The target is a transport-associated protein from Burkholderiaceae, and the chain shown may be only one of its domains.

Target sequence: MKYVRAACWWTASVLLALATSSAIAQEGNLSETAHSATSSSSIKARRLANRQLQKNVRRALIHTTGIYASGIAVRASNGVVTLQGWVPEQSQIALSTQVAEGVPGVTTVISQLIVRPVNQ

Starting minibinder, the first working design: SYERELMRFLRYIEYEFDKVEEEEERERLYRRFSRRLERNFGDVEGEENAEEKRELLRFARLQLRNLYYPDEEEEEEQ

Computed backbone of the complex, before any changes:
């Protein structure tokens, strides 16, 4: 029940995503052909964009001195980037979050990183 | 060491997924790498530091899933 209202939050969270907005069923009427093809193309485009954003964030982390990127798994979904794994120092949690936030296309960064010493 | 070998394997997986755009081929890679991950790293019960290795293995499964399919765990197990 509560999570139904949360769906409205998702639509309000992204200015860019509203372009062709998911015109979800409320249209009611029926221009059948174009909508079907557009829907399939939109799903593929979103998937590719998420994959590309993940790669871009991953590269930004790898190229940042002072971040142990090998222990960081990156997931990107519709502009939301989740960092999972570990870093050897607490300062790297804030740094990796800042770096990810600076990547074009990122709207929100959720850090689930923990501090864990690596090699000894 | 287990951790070093696992991280090396994950870097290799990432490199391979970067090269493949076709969905069928990516699915084959995912199945193959998942099988290799479990075969080469999945038996941690009889080893020292089993808890740490279990956590590393959990991370590896997560990273493999993230590299293959960026959407969440909809496929996780119904």
């Amino acid at each position: 029940m509560k999570y139904v209202r949360a769906a409205c939050w998702w639509t309000a969270s992204v200015l860019l995503a509203l372009a062709t907005s998911s015109a979800i069923a409320q249209e009611g009427n029926l221009s059948e052909t174009a909508h079907s093809a557009t829907s399939s193309s939109s799903i593929k485009a979103r998937r590719l964009a998420n994959r590309q954003l993940q790669k871009n964030v991953r590269r930004a982390l790898i190229h940042t001195t002072g971040i142990y990127a090998s222990g960081i798994a990156v997931r990107a979904s519709n502009g939301v980037v989740t960092l999972q794994g570990w870093v050897p120092e607490q300062s790297q949690i804030a740094l990796s979050t800042q770096v990810a936030e600076g990547v074009p296309g990122v709207t929100t960064v959720i850090s689930q990183l923990i501090v864990r010493p690596v090699n000894q | 060491s287990y951790e070093r070998e696992l991280m090396r394997f994950l870097r290799y997986i990432e490199y391979e997924f970067d090269k493949v755009e076709e969905e069928e081929e990516r699915e084959r890679l995912y199945r193959r790498f998942s099988r290799r991950l479990e075969r080469n790293f999945g038996d941690v019960e009889g080893e020292e530091n089993a808890e740490e290795k279990r956590e590393l293995l959990r991370f590896a499964r997560l990273q493999l899933r993230n590299l293959y399919y960026p959407d969440e765990e909809e496929e996780e197990e119904q």

Everything said here about binding, good or bad, is inferred from modelled structures, and nothing has been measured in the lab.

Q: Binder residue L67 sits on helix 3, where it makes only slight contact with the target's Q54. What happens with the substitution L67R?

A: The design underperforms the working design in silico, so L67 stays. The new arginine comes close to the target's R58. Two positive charges near each other should repel, which is a likely reason for the predicted loss.

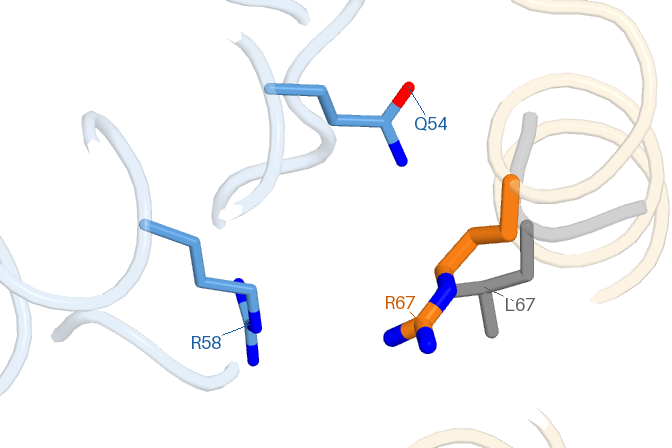
L67R in close-up, with the old side chain in gray, the new one in orange, and the target's Q54 and R58 in blue. These views use one predicted model apiece and draw its polar contacts as dashes; the text goes by what most predictions agree on, which may be fewer bonds.

Q: Two positions back on helix 3, the binder's R65 has no steady contact with the target. How does R65W, a charged side chain traded for a large aromatic one, compare?

A: This design outperforms the working design in silico, and W65 is carried forward. The tryptophan itself gains no steady target contact. The changes appear nearby: the binder's N66 now packs against V74 of the target, and the backbones of the binder's P70 and the target's A76 share a hydrogen bond. One possible reason is that the binder no longer presents a positive charge here to an arginine-rich target, but the contacts don't prove it.

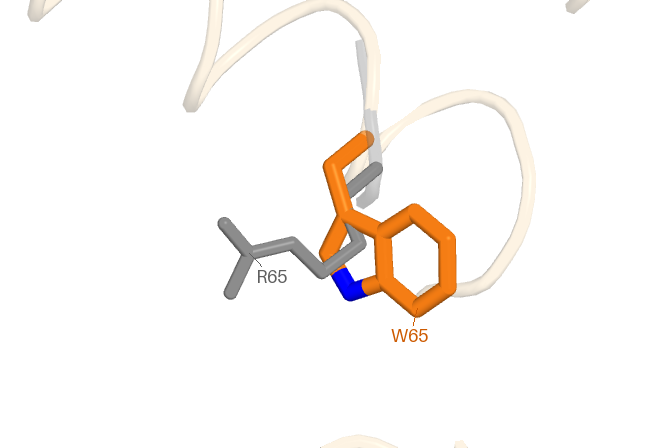
R65W in close-up, with no target residue near enough to be drawn.

Q: In the loop after helix 3, the binder's E73 lies against the target's R75. What does reversing its charge with E73R do?

A: The predicted effect is close to nil: the design ranks about level with the working design, which keeps E73. The arginine has no steady target contact, as might be expected when like charge faces R75. Since losing the contact costs so little, it probably contributes little to the predicted binding.

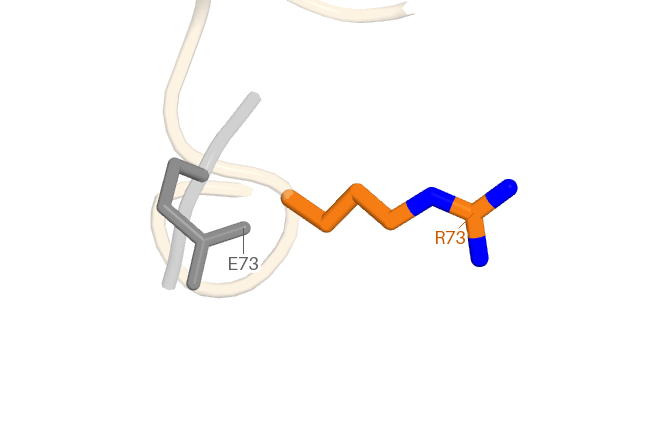
E73R in close-up, with the old binder laid onto the new pose and no target residue near enough to be drawn.

Q: The binder's R26, on helix 2, packs against the target's R51 even though both carry positive charge. Does the uncharged, flexible methionine of R26M suit the spot better?

A: The substitution is predicted to destabilize the complex, and R26 is retained. M26 still packs against R51, but the salt bridge from the binder's E23 to R51 disappears. The binder's D18 trades its salt bridge with K55 for one with R58, E3 gains one with R116, and the backbone of binder residue Y68 bonds to R51. Removing a like-charge clash ought to help, so the contacts don't fully explain this result.

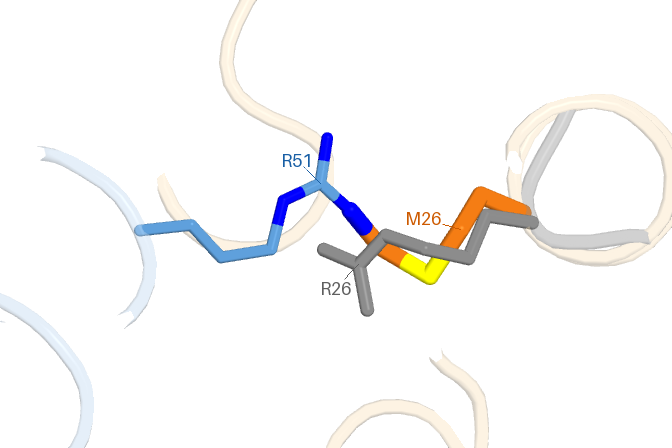
R26M in close-up, with the old binder laid onto the new pose and the target's R51 drawn.

Q: What if the same residue, R26, still resting against the target's R51, becomes a branched, greasy isoleucine through R26I?

A: This version also underperforms in silico, and the working design is unchanged. I26 keeps its packing on R51, yet the binder settles into a somewhat different pose. N66 comes away from the target's V74, and P70 loses both its packing on Q54 and its backbone hydrogen bond with A76. The loss probably owes more to that shift than to the contact at position 26, which survives.

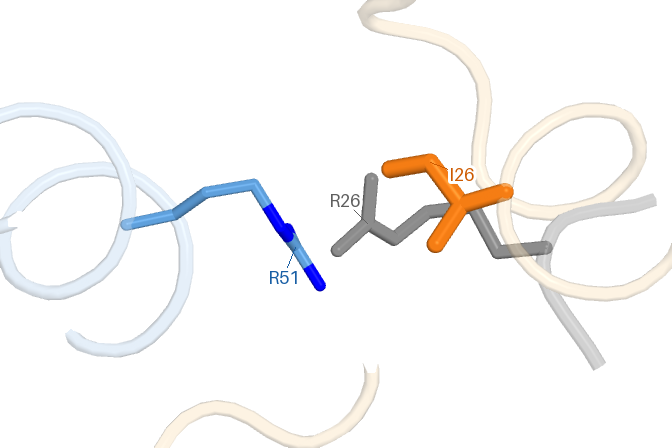
R26I in close-up, with the target's R51 drawn.

Q: Now two substitutions together: R26Q, at the helix 2 residue packed on the target's R51, and E73D, at the loop residue packed on R75. How does the pair fare?

A: The predicted effect is negative, and neither change is kept. Q26 makes a hydrogen bond to the target's R47, while D73 has no steady contact. The pose shifts again: salt bridges from the binder's D18 to K55 and from E23 to R51 are lost, and P70 leaves R51. New backbone hydrogen bonds from N66 to Q54 and from Y69 to R47 don't make up for this in the prediction. Fewer charge pairs may be the reason, though the two substitutions can't be separated.

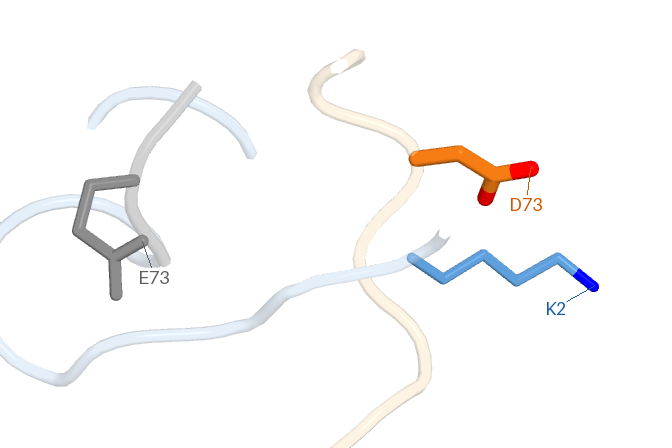
E73D in close-up, with the old binder laid onto the new pose and the target's K2 drawn.

Q: F9, on helix 1, has no steady target contact, while E23, on helix 2, forms a salt bridge with the target's R51. What comes of F9L and E23D combined?

A: The design is predicted to do about as well as the working design, which stands as it was. L9 remains without a steady contact. D23, an acid with a shorter side chain, forms its salt bridge with R47 instead of R51. One acid pairing with one arginine replaces another, which fits a result that hardly moves.

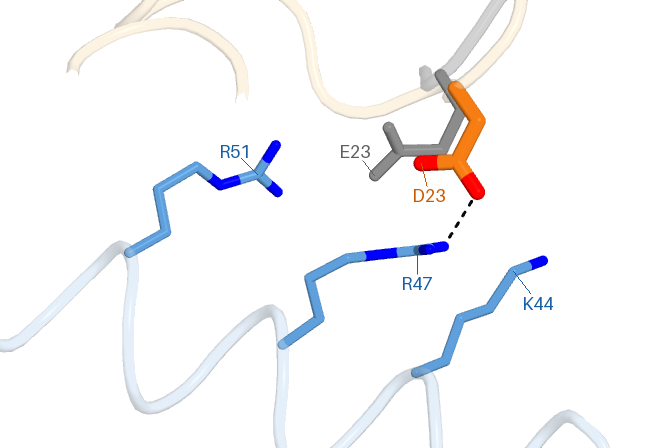
E23D in close-up, with the target's K44, R47 and R51 drawn.

Q: On helix 3, the binder's N66 packs against the target's V74. What does N66Q do, keeping the amide but lengthening the side chain?

A: It is predicted to destabilize the complex by a wide margin, so N66 stays. On paper Q66 looks well connected, with a hydrogen bond from its backbone to the target's Q54 and one from its side chain to Q84. Around it, though, L62 loses its packing on A73, and P70 loses its backbone bond with A76. The longer side chain may fit poorly in this close-packed spot, and its new polar bonds don't compensate.

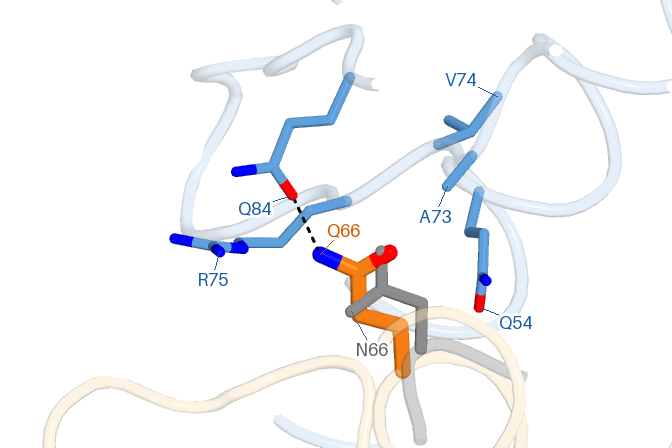
N66Q in close-up, with the target's Q54, A73, V74, R75 and Q84 drawn.

Q: Next come L62Q and D71N. The binder's L62, on helix 3, packs on the target's A73 and Q84, and D71, in the loop, packs on N50. How do they do together?

A: This design falls far behind the working design in silico, and both original residues remain. Q62 has only faint contact with R75 and Q84, and N71 only faint contact with R75, A76 and S77. N66 also comes off V74. Trading a greasy side chain for a polar one beside A73 is a plausible cause, but D71N came along, so the blame can't be assigned.

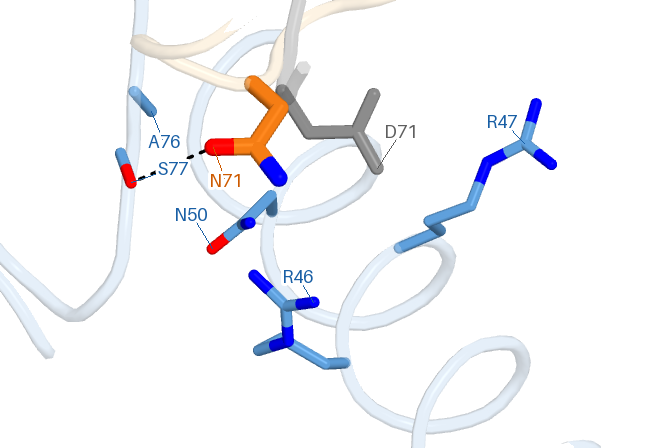
D71N in close-up, with the target's R46, R47, N50, A76 and S77 drawn.

Q: What if E23D, at the helix 2 residue bridged to the target's R51, is paired with E72K, at a loop residue with no steady target contact?

A: The predicted effect is positive, and both D23 and K72 join the working design. D23 again forms a salt bridge with R47, while K72 just grazes R75. A lysine beside an arginine is no obvious gain, so the contacts don't explain the improvement. E23D ranked level when it came with F9L, but that doesn't show which substitution matters here.

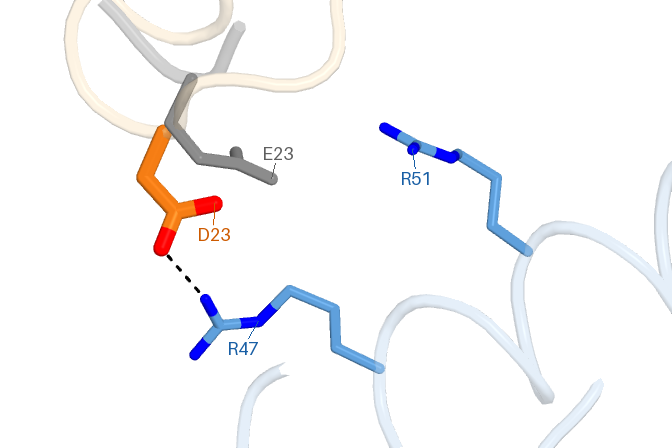
E23D in close-up, with the target's R47 and R51 drawn.

Q: The binder's E3, on helix 1, forms a salt bridge with the target's R116, and Q63, on helix 3, packs on A73. What follows from E3K with Q63S?

A: The pair is predicted to weaken the complex severely, and the working design keeps E3 and Q63. K3 makes slight contact with the target's Y68, and the smaller S63 hardly reaches A73. The binder's E55 takes up a salt bridge with R116 as E52 loses its own, M7 leaves S70, and P70 loses its bond with A76. Putting a positive charge where an acid had paired with R116 probably hurts, though Q63S may share the blame.

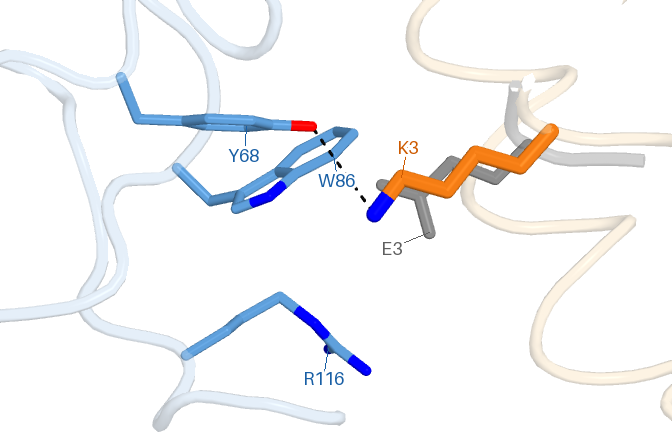
E3K in close-up, with the target's Y68, W86 and R116 drawn.

Q: E74, in the binder's end loop, has no steady contact with the target. Does the aromatic side chain of E74Y change anything?

A: It outperforms the working design in silico, and Y74 is carried forward. Yet the tyrosine makes no steady contact either. Elsewhere, the backbone of N66 gains a hydrogen bond to the target's Q54, while D18 loses its salt bridge with K55. That is a mixed exchange, and it leaves the predicted gain largely unexplained.

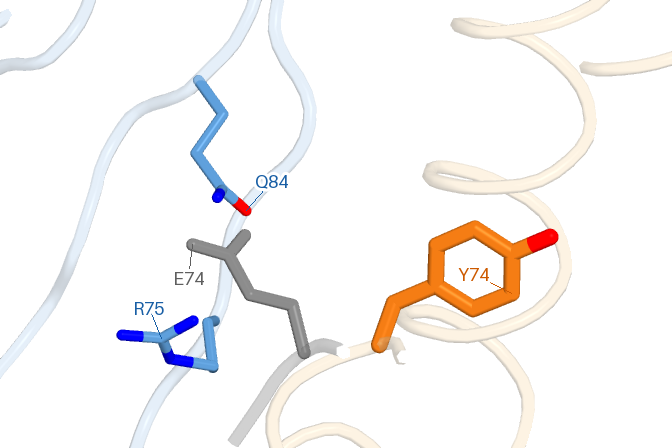
E74Y in close-up, with the target's R75 and Q84 drawn.

Q: The binder's own Y68, near the end of helix 3, has no steady target contact. What does Y68L do?

A: The design is predicted to be worse, so the tyrosine stays. L68 has no steady target contact either, and no other contact changes notably. The interface therefore offers no explanation. The aromatic ring or its hydroxyl may matter within the binder itself, but that is only a guess.

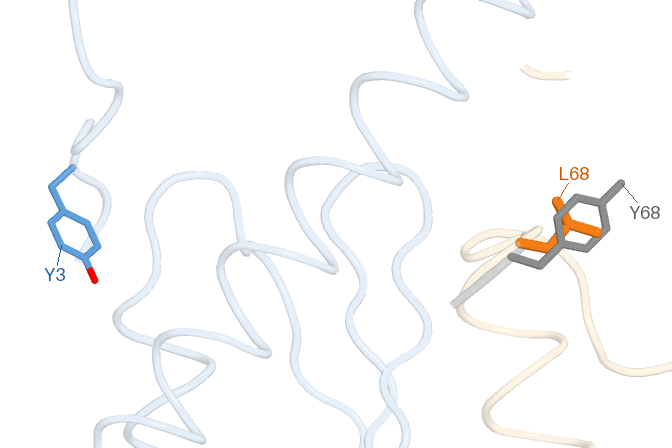
Y68L in close-up, with the target's Y3 drawn.

Q: Q63, on helix 3, packs on the target's A73. How does the longer, charged lysine of Q63K compare?

A: The two designs come out about even in the predictions, and Q63 is kept. K63 still packs on A73, and its side chain also hydrogen-bonds to the backbone of A69, S70 and I72. D18 adds a backbone bond to K55 and a salt bridge with R58, and L67 packs on R58. More contacts bring no predicted gain, perhaps because polar bonds at a surface partly replace bonds to water.

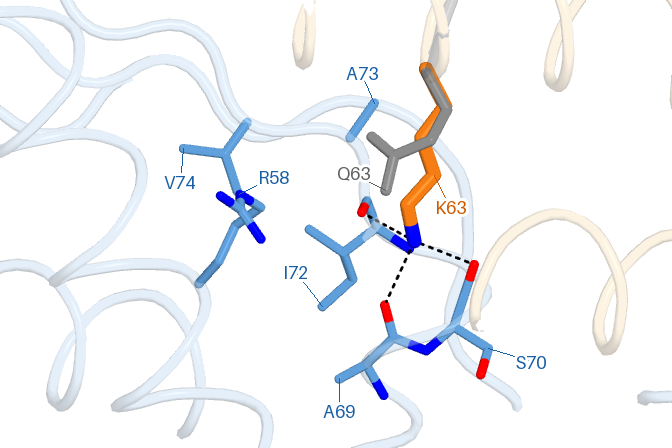
Q63K in close-up, with the target's R58, A69, S70, I72, A73 and V74 drawn.

Q: What if Q63K, at the residue resting on A73, is joined by Y69N, at a loop tyrosine that packs on the target's R47?

A: Again there is little to choose between this design and the working design, which doesn't change. K63 bonds to the backbone of S70 and I72 and still packs on A73, while N69 loses steady contact. As Q63K alone also ranked about level, the packing of Y69 on R47 seems to count for little in the predictions.

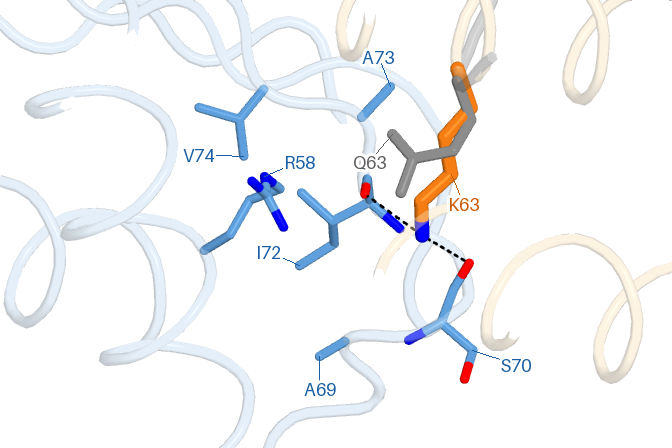
Q63K in close-up, from the design that also carries Y69N, with the target's R58, A69, S70, I72, A73 and V74 drawn.

Q: Two neighboring loop residues change at once: K72E, where the lysine lightly touches the target's A6 and R75, and E73P, where the glutamate packs on R75. What is the result?

A: The pair underperforms in silico, and K72 and E73 stay. E72 still touches R75 lightly, and P73 still packs on it. With contacts so similar, the interface doesn't explain the drop, and the two substitutions can't be told apart.

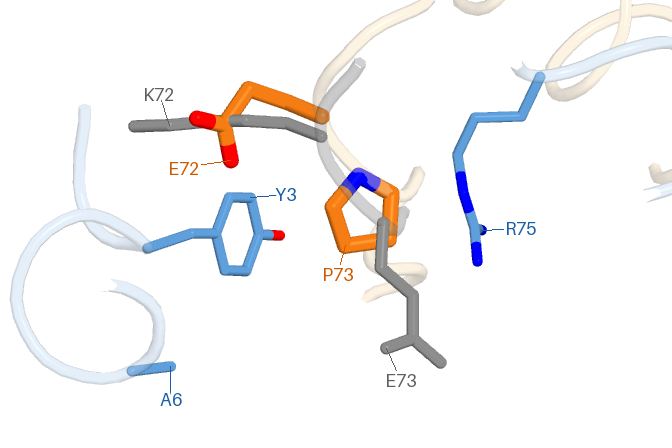
K72E and E73P in close-up, with the target's Y3, A6 and R75 drawn.

The best design overall is therefore the one carrying R65W, E23D, E72K and E74Y, and it is predicted to be far better than the starting design.

Final sequence: SYERELMRFLRYIEYEFDKVEEDEERERLYRRFSRRLERNFGDVEGEENAEEKRELLRFARLQLWNLYYPDKEYEEEQ

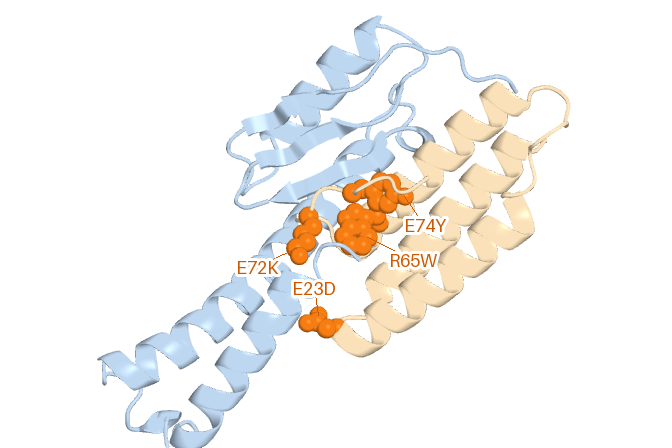
The whole final complex, with the target in pale blue, the binder in pale orange, and the side chains that differ from the start as orange spheres.

What does this target want from a binder? The predictions favor a greasy strip along helix 3, where L56, F59 and L62 lie against the target's G71, I72, A73 and W86, with M7 on helix 1 adding to the contact with W86. L62 is best left nonpolar, though its only test came with D71N. N66 should keep its length, since one more carbon costs a great deal in the predictions. Position 63 accepts glutamine or lysine about equally.

Around that strip, the target's arginines call for acids: E3 and E52 toward R116, E14 toward R58, and D23 toward R47 and R51. Placing a positive charge near R58 or R116 is best avoided, although the R116 case also involved Q63S. R26 is the exception: it sits beside R51, yet every replacement tried is predicted to be worse, one of them alongside E73D.

Some favorable positions work less visibly. W65 and Y74 are each favored on their own, while D23 and K72 are supported only as a pair. In the end loop, contacts by Y69 and E73 look expendable, so effort is better spent protecting the helix 3 strip and the acids.